A tyrosine stands midway along an exposed strand of the Leviviricetes coat protein, next to a hydrophobic surface lined by helices. This is the target site for a 63-residue minibinder. All structures here are computed, and each verdict on binding comes from a prediction rather than a measurement.

Target sequence: MALTDPQSIKISGTTTSLPRVSTSGSSSTYESSDGLIKVSLASQNGNRKRQTWRVDVNKFTTDPFIPAQNVKVSMSFYIVFDRPATGYSNAEALATAVGAIEALTSTENKVLNALLGGQS

Starting binder: SKREVVGYMVLVDSNGNGRLVIIALEPDGSFRFVALPFEDKDPEPDPEFLRWAEEQMRKVEEQ

In silico complex, binder last:
């Protein structure tokens, strides 16, 4: 089994439970009880096969110019693995995805950190 | 053996600042990450964004 209910995600040392809130034949959505964190998964099987993992994170923060006000800010991150409809096995796709993730996070997240800082 | 694009990542914030990062597998087995800035007021993958992203992926393969 690849996914359980609830899912969880750890951000800045805080682990948040994400119960499943919806599912369809090709997608599932998991959401924190306060609605601020959402994780979504989707598969597409057309001319190409695509698997998407997505997280949406929302928070309220203090307006730096009007301290009595809170503003809602958000960010979204998703990763898509993409391959031709035929020619690659699931094992090859998994190995490639794992290799890519290791390249992003190795050496204390060096590559991922550079990408967030606007480098390429 | 040619470079192959194997996927991409998208990072978007509530200010509309976005980044497309193309994930390419080089012939020597290493990964290359190409980051392209974009402005996106709707971070959901819609047809226009998908077409633009596919074009960027193709350009990376041709380089």
């Amino acid at each position: 089994m690849a996914l359980t209910d609830p899912q969880s995600i750890k951000i800045s040392g805080t682990t948040t439970s994400l119960p499943r809130v919806s599912t369809s034949g090709s997608s599932s959505t998991y959401e924190s009880s306060d609605g601020l964190i959402k994780v979504s998964l989707a598969s597409q099987n057309g001319n190409r096969k695509r698997q998407t993992w997505r997280v949406d994170v929302n928070k309220f923060t203090t307006d730096p110019f009007i301290p009595a006000q809170n503003v809602k800010v958000s960010m979204s991150f998703y990763i898509v693995f993409d391959r031709p409809a035929t020619g690659y096995s699931n094992a090859e796709a998994l190995a490639t995805a794992v290799g890519a993730i290791e390249a992003l996070t190795s050496t204390e997240n060096k590559v991922l950190n550079a990408l967030l800082g606007g480098q390429s | 053996s040619k470079r192959e694009v194997v996927g991409y990542m998208v990072l978007v914030d509530s200010n509309g600042n976005g980044r497309l990062v193309i994930i390419a597998l080089e012939p020597d087995g290493s990964f290359r990450f190409v980051a392209l800035p974009f402005e996106d007021k709707d971070p959901e993958p819609d047809p226009e964004f998908l077409r633009w992203a596919e074009e960027q992926m193709r350009k990376v393969e041709e380089q």

The binder's first strand pairs with the target strand carrying that tyrosine, Y78, while its second and third strands face the target's helices. Each design makes substitutions in the parent, the best binder so far, and is compared with it.

What does L11->F / E44->Q / L50->Q do to the starting binder?

Result: Predicted affinity increases, and this design becomes the parent. On the first strand, F11 keeps leucine's contacts with target F77 and L116 and also reaches L112. Loop residue 44 trades a salt bridge with target R54 for a backbone hydrogen bond to target R50, and helix residue Q50 grazes target R48. No single substitution can take the credit.

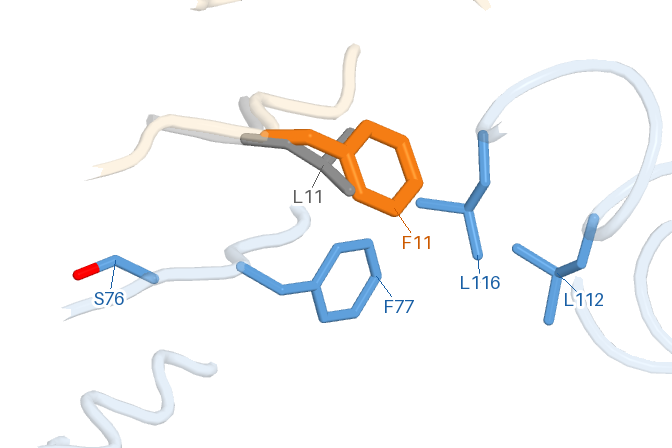
L11->F beside target F77, L112 and L116, with the old side chain gray, the new one orange and target residues blue. The close-ups each come from a single predicted structure, whose polar contacts are dashed; the discussion ignores those that don't recur across predictions.

How does P37->E / A53->L, in the third strand and the helix, fare?

Result: It is predicted to bind better and is carried forward. Neither position steadily touches the target, so the effect is probably indirect. Binder D42 gains a salt bridge with target R54 and Q44 settles against target Y78, although F11 loses target L112.

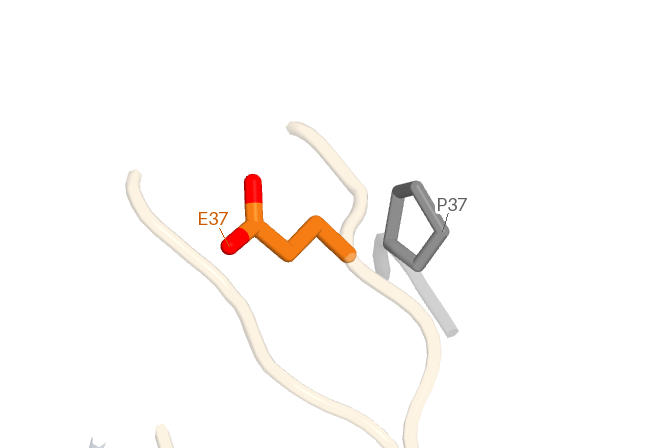
P37->E, with no target residue close enough to draw.

What happens with F31->N in the third strand?

Result: Predicted binding is greatly reduced. The phenylalanine lies across target T96, G99, A100 and A103, whereas asparagine reaches only the two alanines. These small helix residues offer a flat surface that a polar amide likely covers poorly.

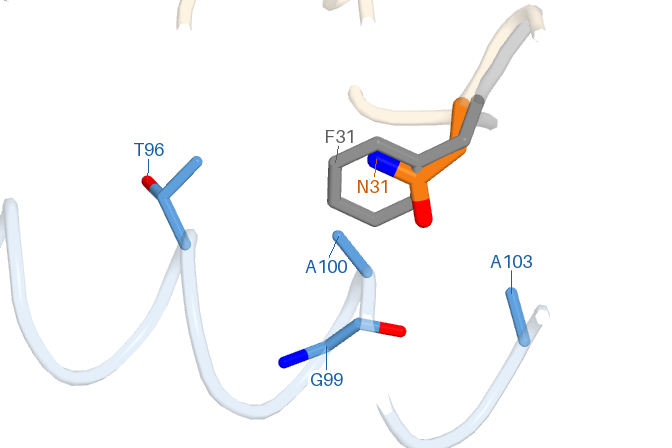
F31->N against target T96, G99, A100 and A103.

And F11->L / Q44->E / M57->K?

Result: The design scores far below the parent, with no reliable bound arrangement. In the parent, F11 touches target F77 and L116, Q44 engages target R54 and Y78, and M57 in the helix brushes target R50 and D82. The lysine may be repelled by that arginine, but its effect is not isolated.

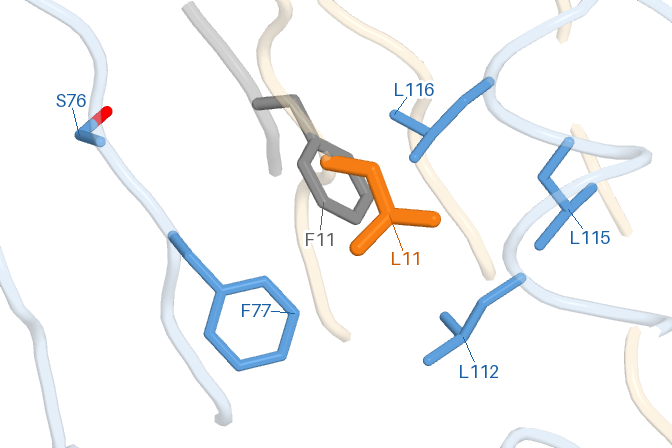
F11->L near target F77, L112 and L116.

What follows from G7->Y in the first strand?

Result: Predicted affinity decreases sharply, and the binder cannot be placed with confidence. The glycine makes only glancing contact with target V80, F81 and D82. A tyrosine ring probably finds no room where the strands meet.

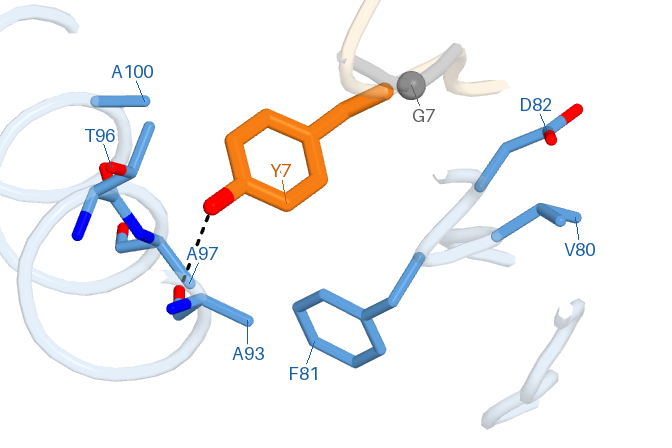
G7->Y among target V80, F81, D82, T96 and A100.

How does F11->A / V12->N / F31->A compare?

Result: It is predicted to bind worse. A11 loses target L116 and only skims F77, N12 keeps the backbone bond to target S76 without packing against it, and A31 leaves the target helix. Lost hydrophobic contact is a plausible cause, though it does not explain why the drop is milder than for F31->N alone.

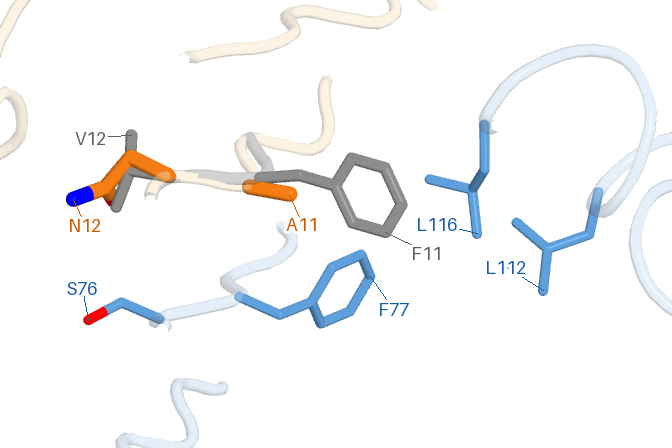
F11->A / V12->N near target S76, F77, L112 and L116.

What about M9->V / V12->A / R19->H, across the first two strands?

Result: This is predicted to weaken binding greatly, leaving no dependable model of the complex. In the parent, M9 reaches target F77, I79 and L104, V12 pairs with target S76, and R19 hydrogen-bonds to the backbone of target L115. All three replacements are shorter and may fail to span those distances.

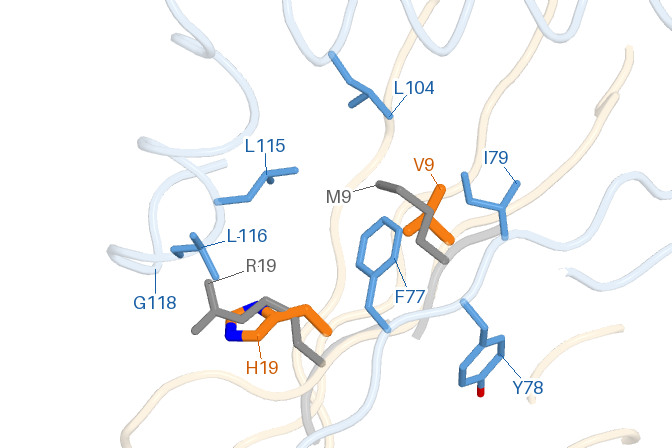
M9->V / R19->H near target F77, I79, L104 and L115.

What does V10->P do in the middle of the first strand?

Result: The design scores far below the parent and has no convincing docked position. V10 rests on target Y78 and hydrogen-bonds with it, backbone to backbone. Proline lacks the amide hydrogen and distorts strands, so it likely breaks the pairing.

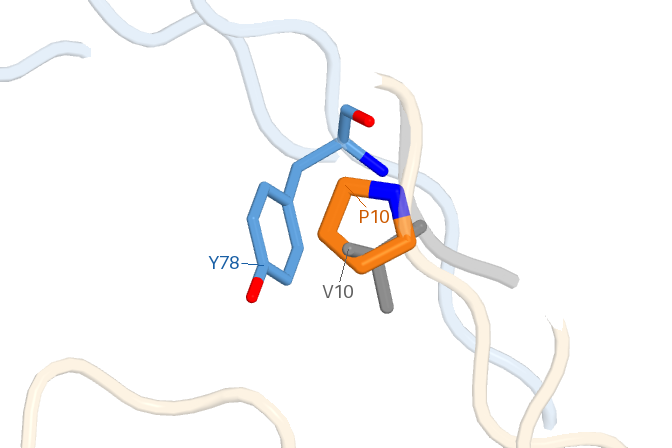
V10->P laid onto the parent's pose, beside target Y78.

How does V6->S / F31->M / M57->W turn out?

Result: Predicted binding is much reduced, and no trustworthy pose emerges. In the parent, V6 pairs with target D82 and joins F31 in covering target T96. Serine and methionine may cover that helix less well, or tryptophan may crowd target R50 and D82.

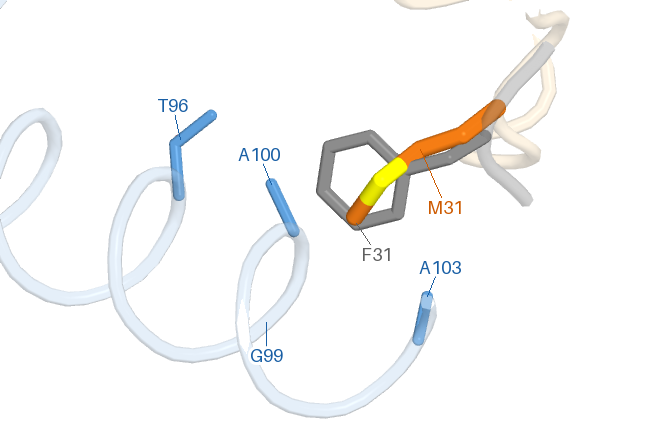
F31->M facing target T96, G99, A100 and A103.

What comes of V10->A / S14->E / Q44->P?

Result: Predicted affinity decreases. A10 retains both pairing and packing with target Y78. However, E14 loses the loop serine's hydrogen bonds to target S74, and P44 gives up target R54 and Y78. The contacts point toward the two loop substitutions without clearing the alanine.

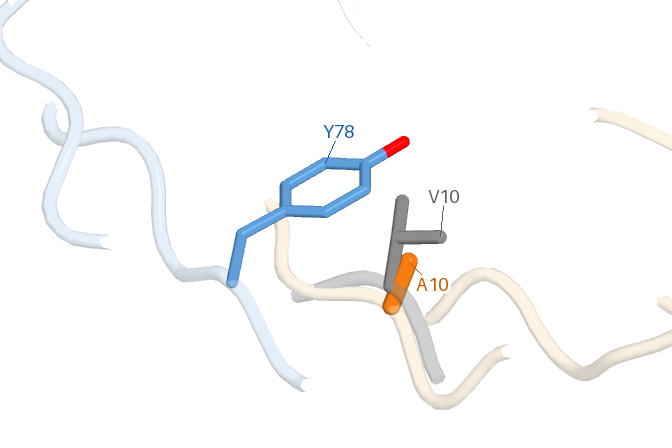
V10->A beside target Y78.

And F33->M / M57->A, in the third strand and the helix?

Result: The design is predicted to bind far worse. F33 spans target A103, L104, V111 and L115, of which methionine keeps only L104. A57 gives up just faint contacts, so the missing ring seems the likelier cause.

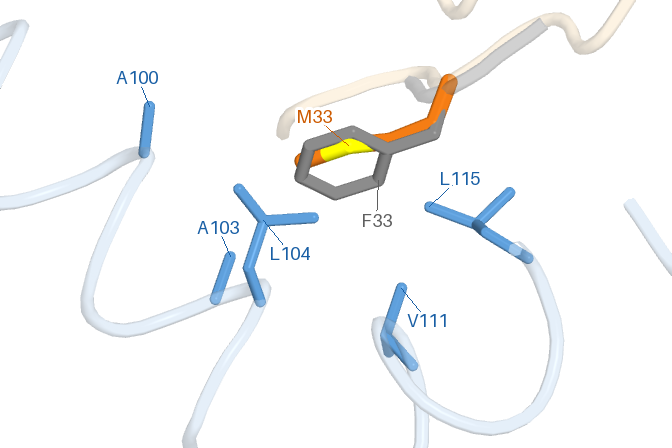
F33->M near target A103, L104, V111 and L115.

What happens when the first strand takes V10->A / F11->L?

Result: Predicted affinity decreases steeply. A10 still pairs with target Y78, but L11 touches target M75 instead of F77 and L116, and binder residues 12 to 14 lose packing. Shrinking two neighbors together may loosen this end of the strand.

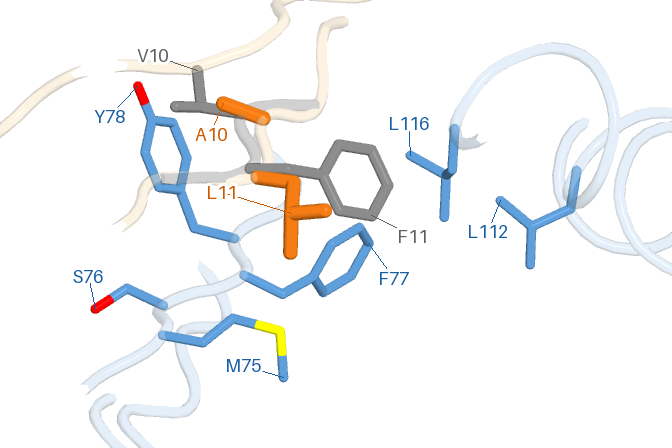
V10->A / F11->L near target M75, F77, Y78 and L116.

How does E4->Q / V21->S / Q50->L fare?

Result: It scores below the parent. Q4 keeps the hydrogen bond to target Y88, S21 still touches target L115, and L50 loses only a faint contact with target R50. Binder Q44 also stops packing on target Y78. These small shifts explain little, though serine is a less natural partner for leucine than valine is.

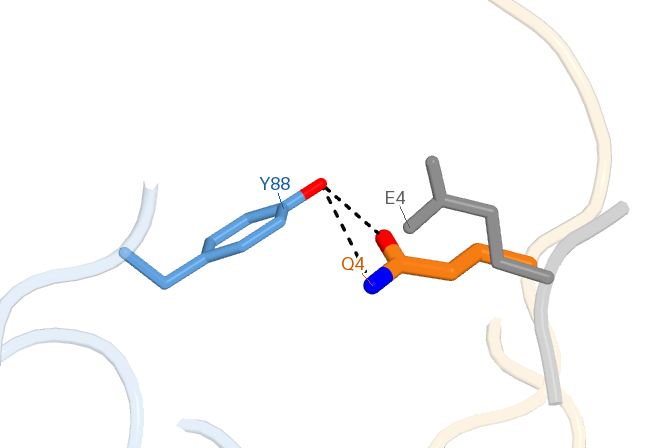
E4->Q beside target Y88.

What does F33->K do in the third strand?

Result: It is predicted to weaken binding severely, with no credible placement on the target. Lysine would bring a charge into the nonpolar patch of target A103, L104, V111 and L115. Like methionine, it also lacks the broad ring that appears to fill this space.

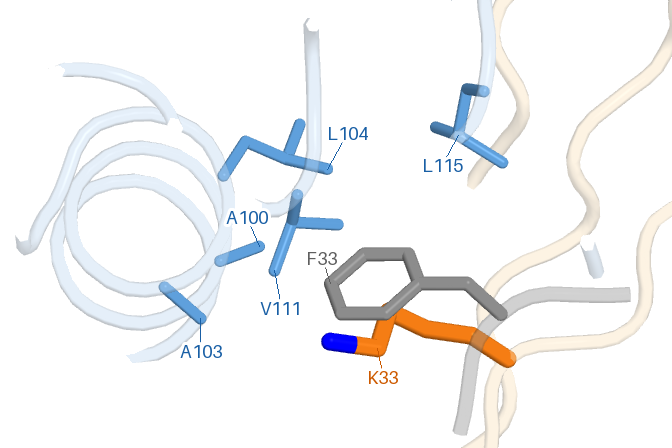
F33->K facing target A103, L104, V111 and L115.

What about P45->N, in the loop before the helix?

Result: Predicted binding is improved, making this the new parent. Neither residue steadily contacts the target, but neighboring Q44 gains a backbone hydrogen bond to target Y78. Removing proline may let the loop settle differently, at the cost of the salt bridge from binder D42 to target R54 and some packing by V12 and D13.

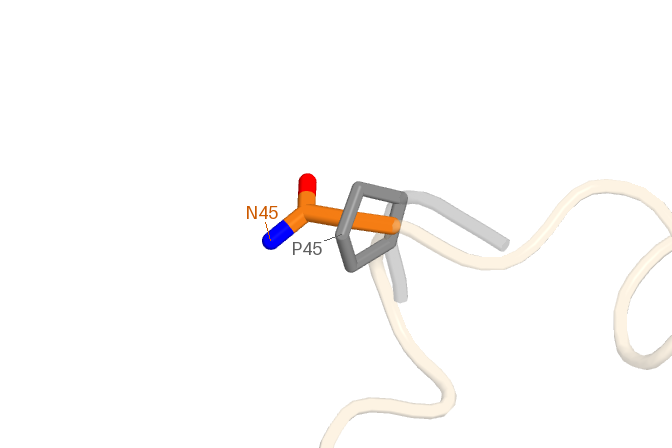
P45->N, with no target residue near enough to show.

What does F11->L do by itself?

Result: Predicted binding is unchanged, and the parent keeps F11. Leucine holds on to target F77 and exchanges L116 for M75. The ring is therefore dispensable in this parent, suggesting that the earlier losses involving L11 depended on accompanying substitutions or the older loop.

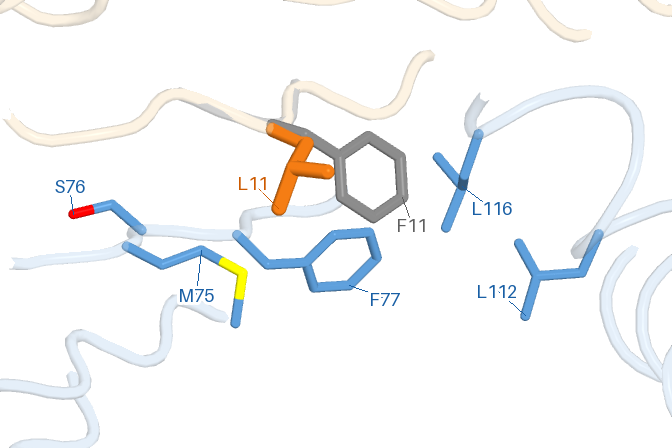
F11->L near target M75, F77 and L116.

And D13->E, at the end of the first strand?

Result: The design scores about level with the parent, which is retained. Both acids only graze target S74 and M75, so the extra methylene seems to have little to act on.

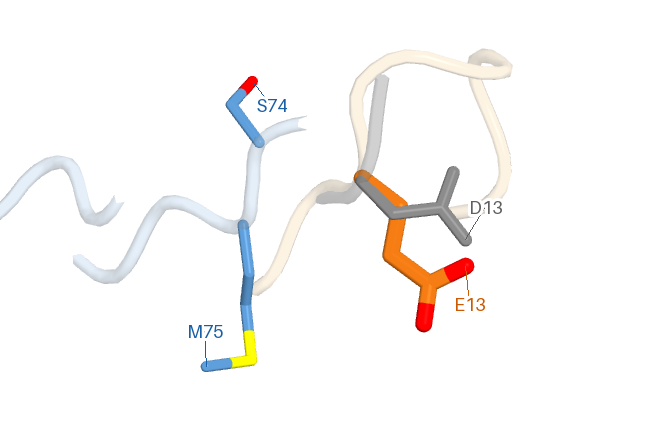
D13->E beside target S74 and M75.

How does V10->M / L25->Q / Q44->E compare?

Result: It is predicted to bind much worse. M10 preserves the contacts with target Y78, and Q25 in the second strand brushes target T96. E44 forms a salt bridge with target R54 but loses the backbone bond to Y78. The contacts hardly account for so large a drop, and a polar residue at 25 might instead unsettle the binder's fold.

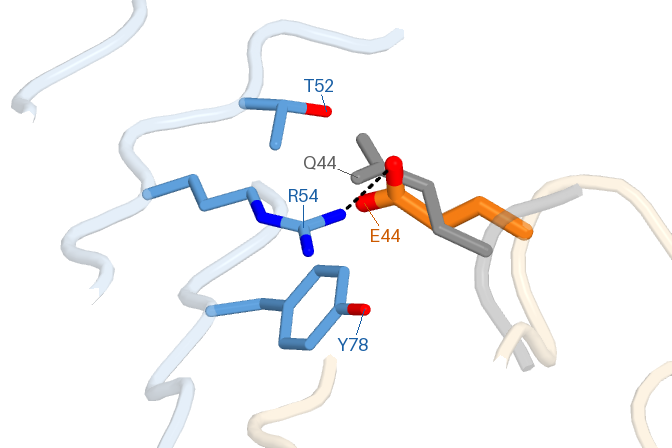
Q44->E near target T52, R54 and Y78.

The best design overall carries L11->F / P37->E / E44->Q / P45->N / L50->Q / A53->L. It is predicted to bind far better than the starting binder, with a confidently modelled interface.

Final binder: SKREVVGYMVFVDSNGNGRLVIIALEPDGSFRFVALEFEDKDPQNDPEFQRWLEEQMRKVEEQ

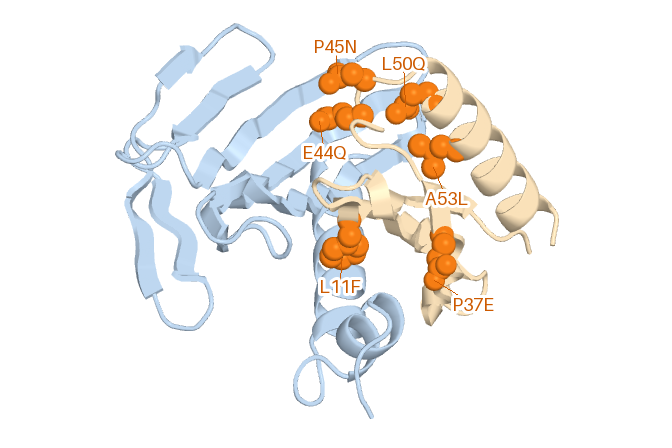
The final complex, with the target pale blue, the binder pale orange and side chains that differ from the start as orange spheres.

What does this target want from a binder?

The predictions favor an unbroken strand, binder residues 6 to 14, paired with the backbone of target D82, V80, Y78, S76 and S74. Along it they favor glycine over a bulky ring at 7, valine at 10, and phenylalanine or, in the final background, leucine at 11. They also favor phenylalanines at 31 and 33 to cover the target's helices.

M9 against target F77, I79 and L104, S14 against target S74, and Q44 against target R54 and Y78 belong to the best modelled interface, although none is tested alone. The predictions prefer asparagine to proline at 45 and accept either acid at 13. They disfavor proline within the paired strand, a polar residue at 31, a charge at 33, and trimming several hydrophobic contacts at once.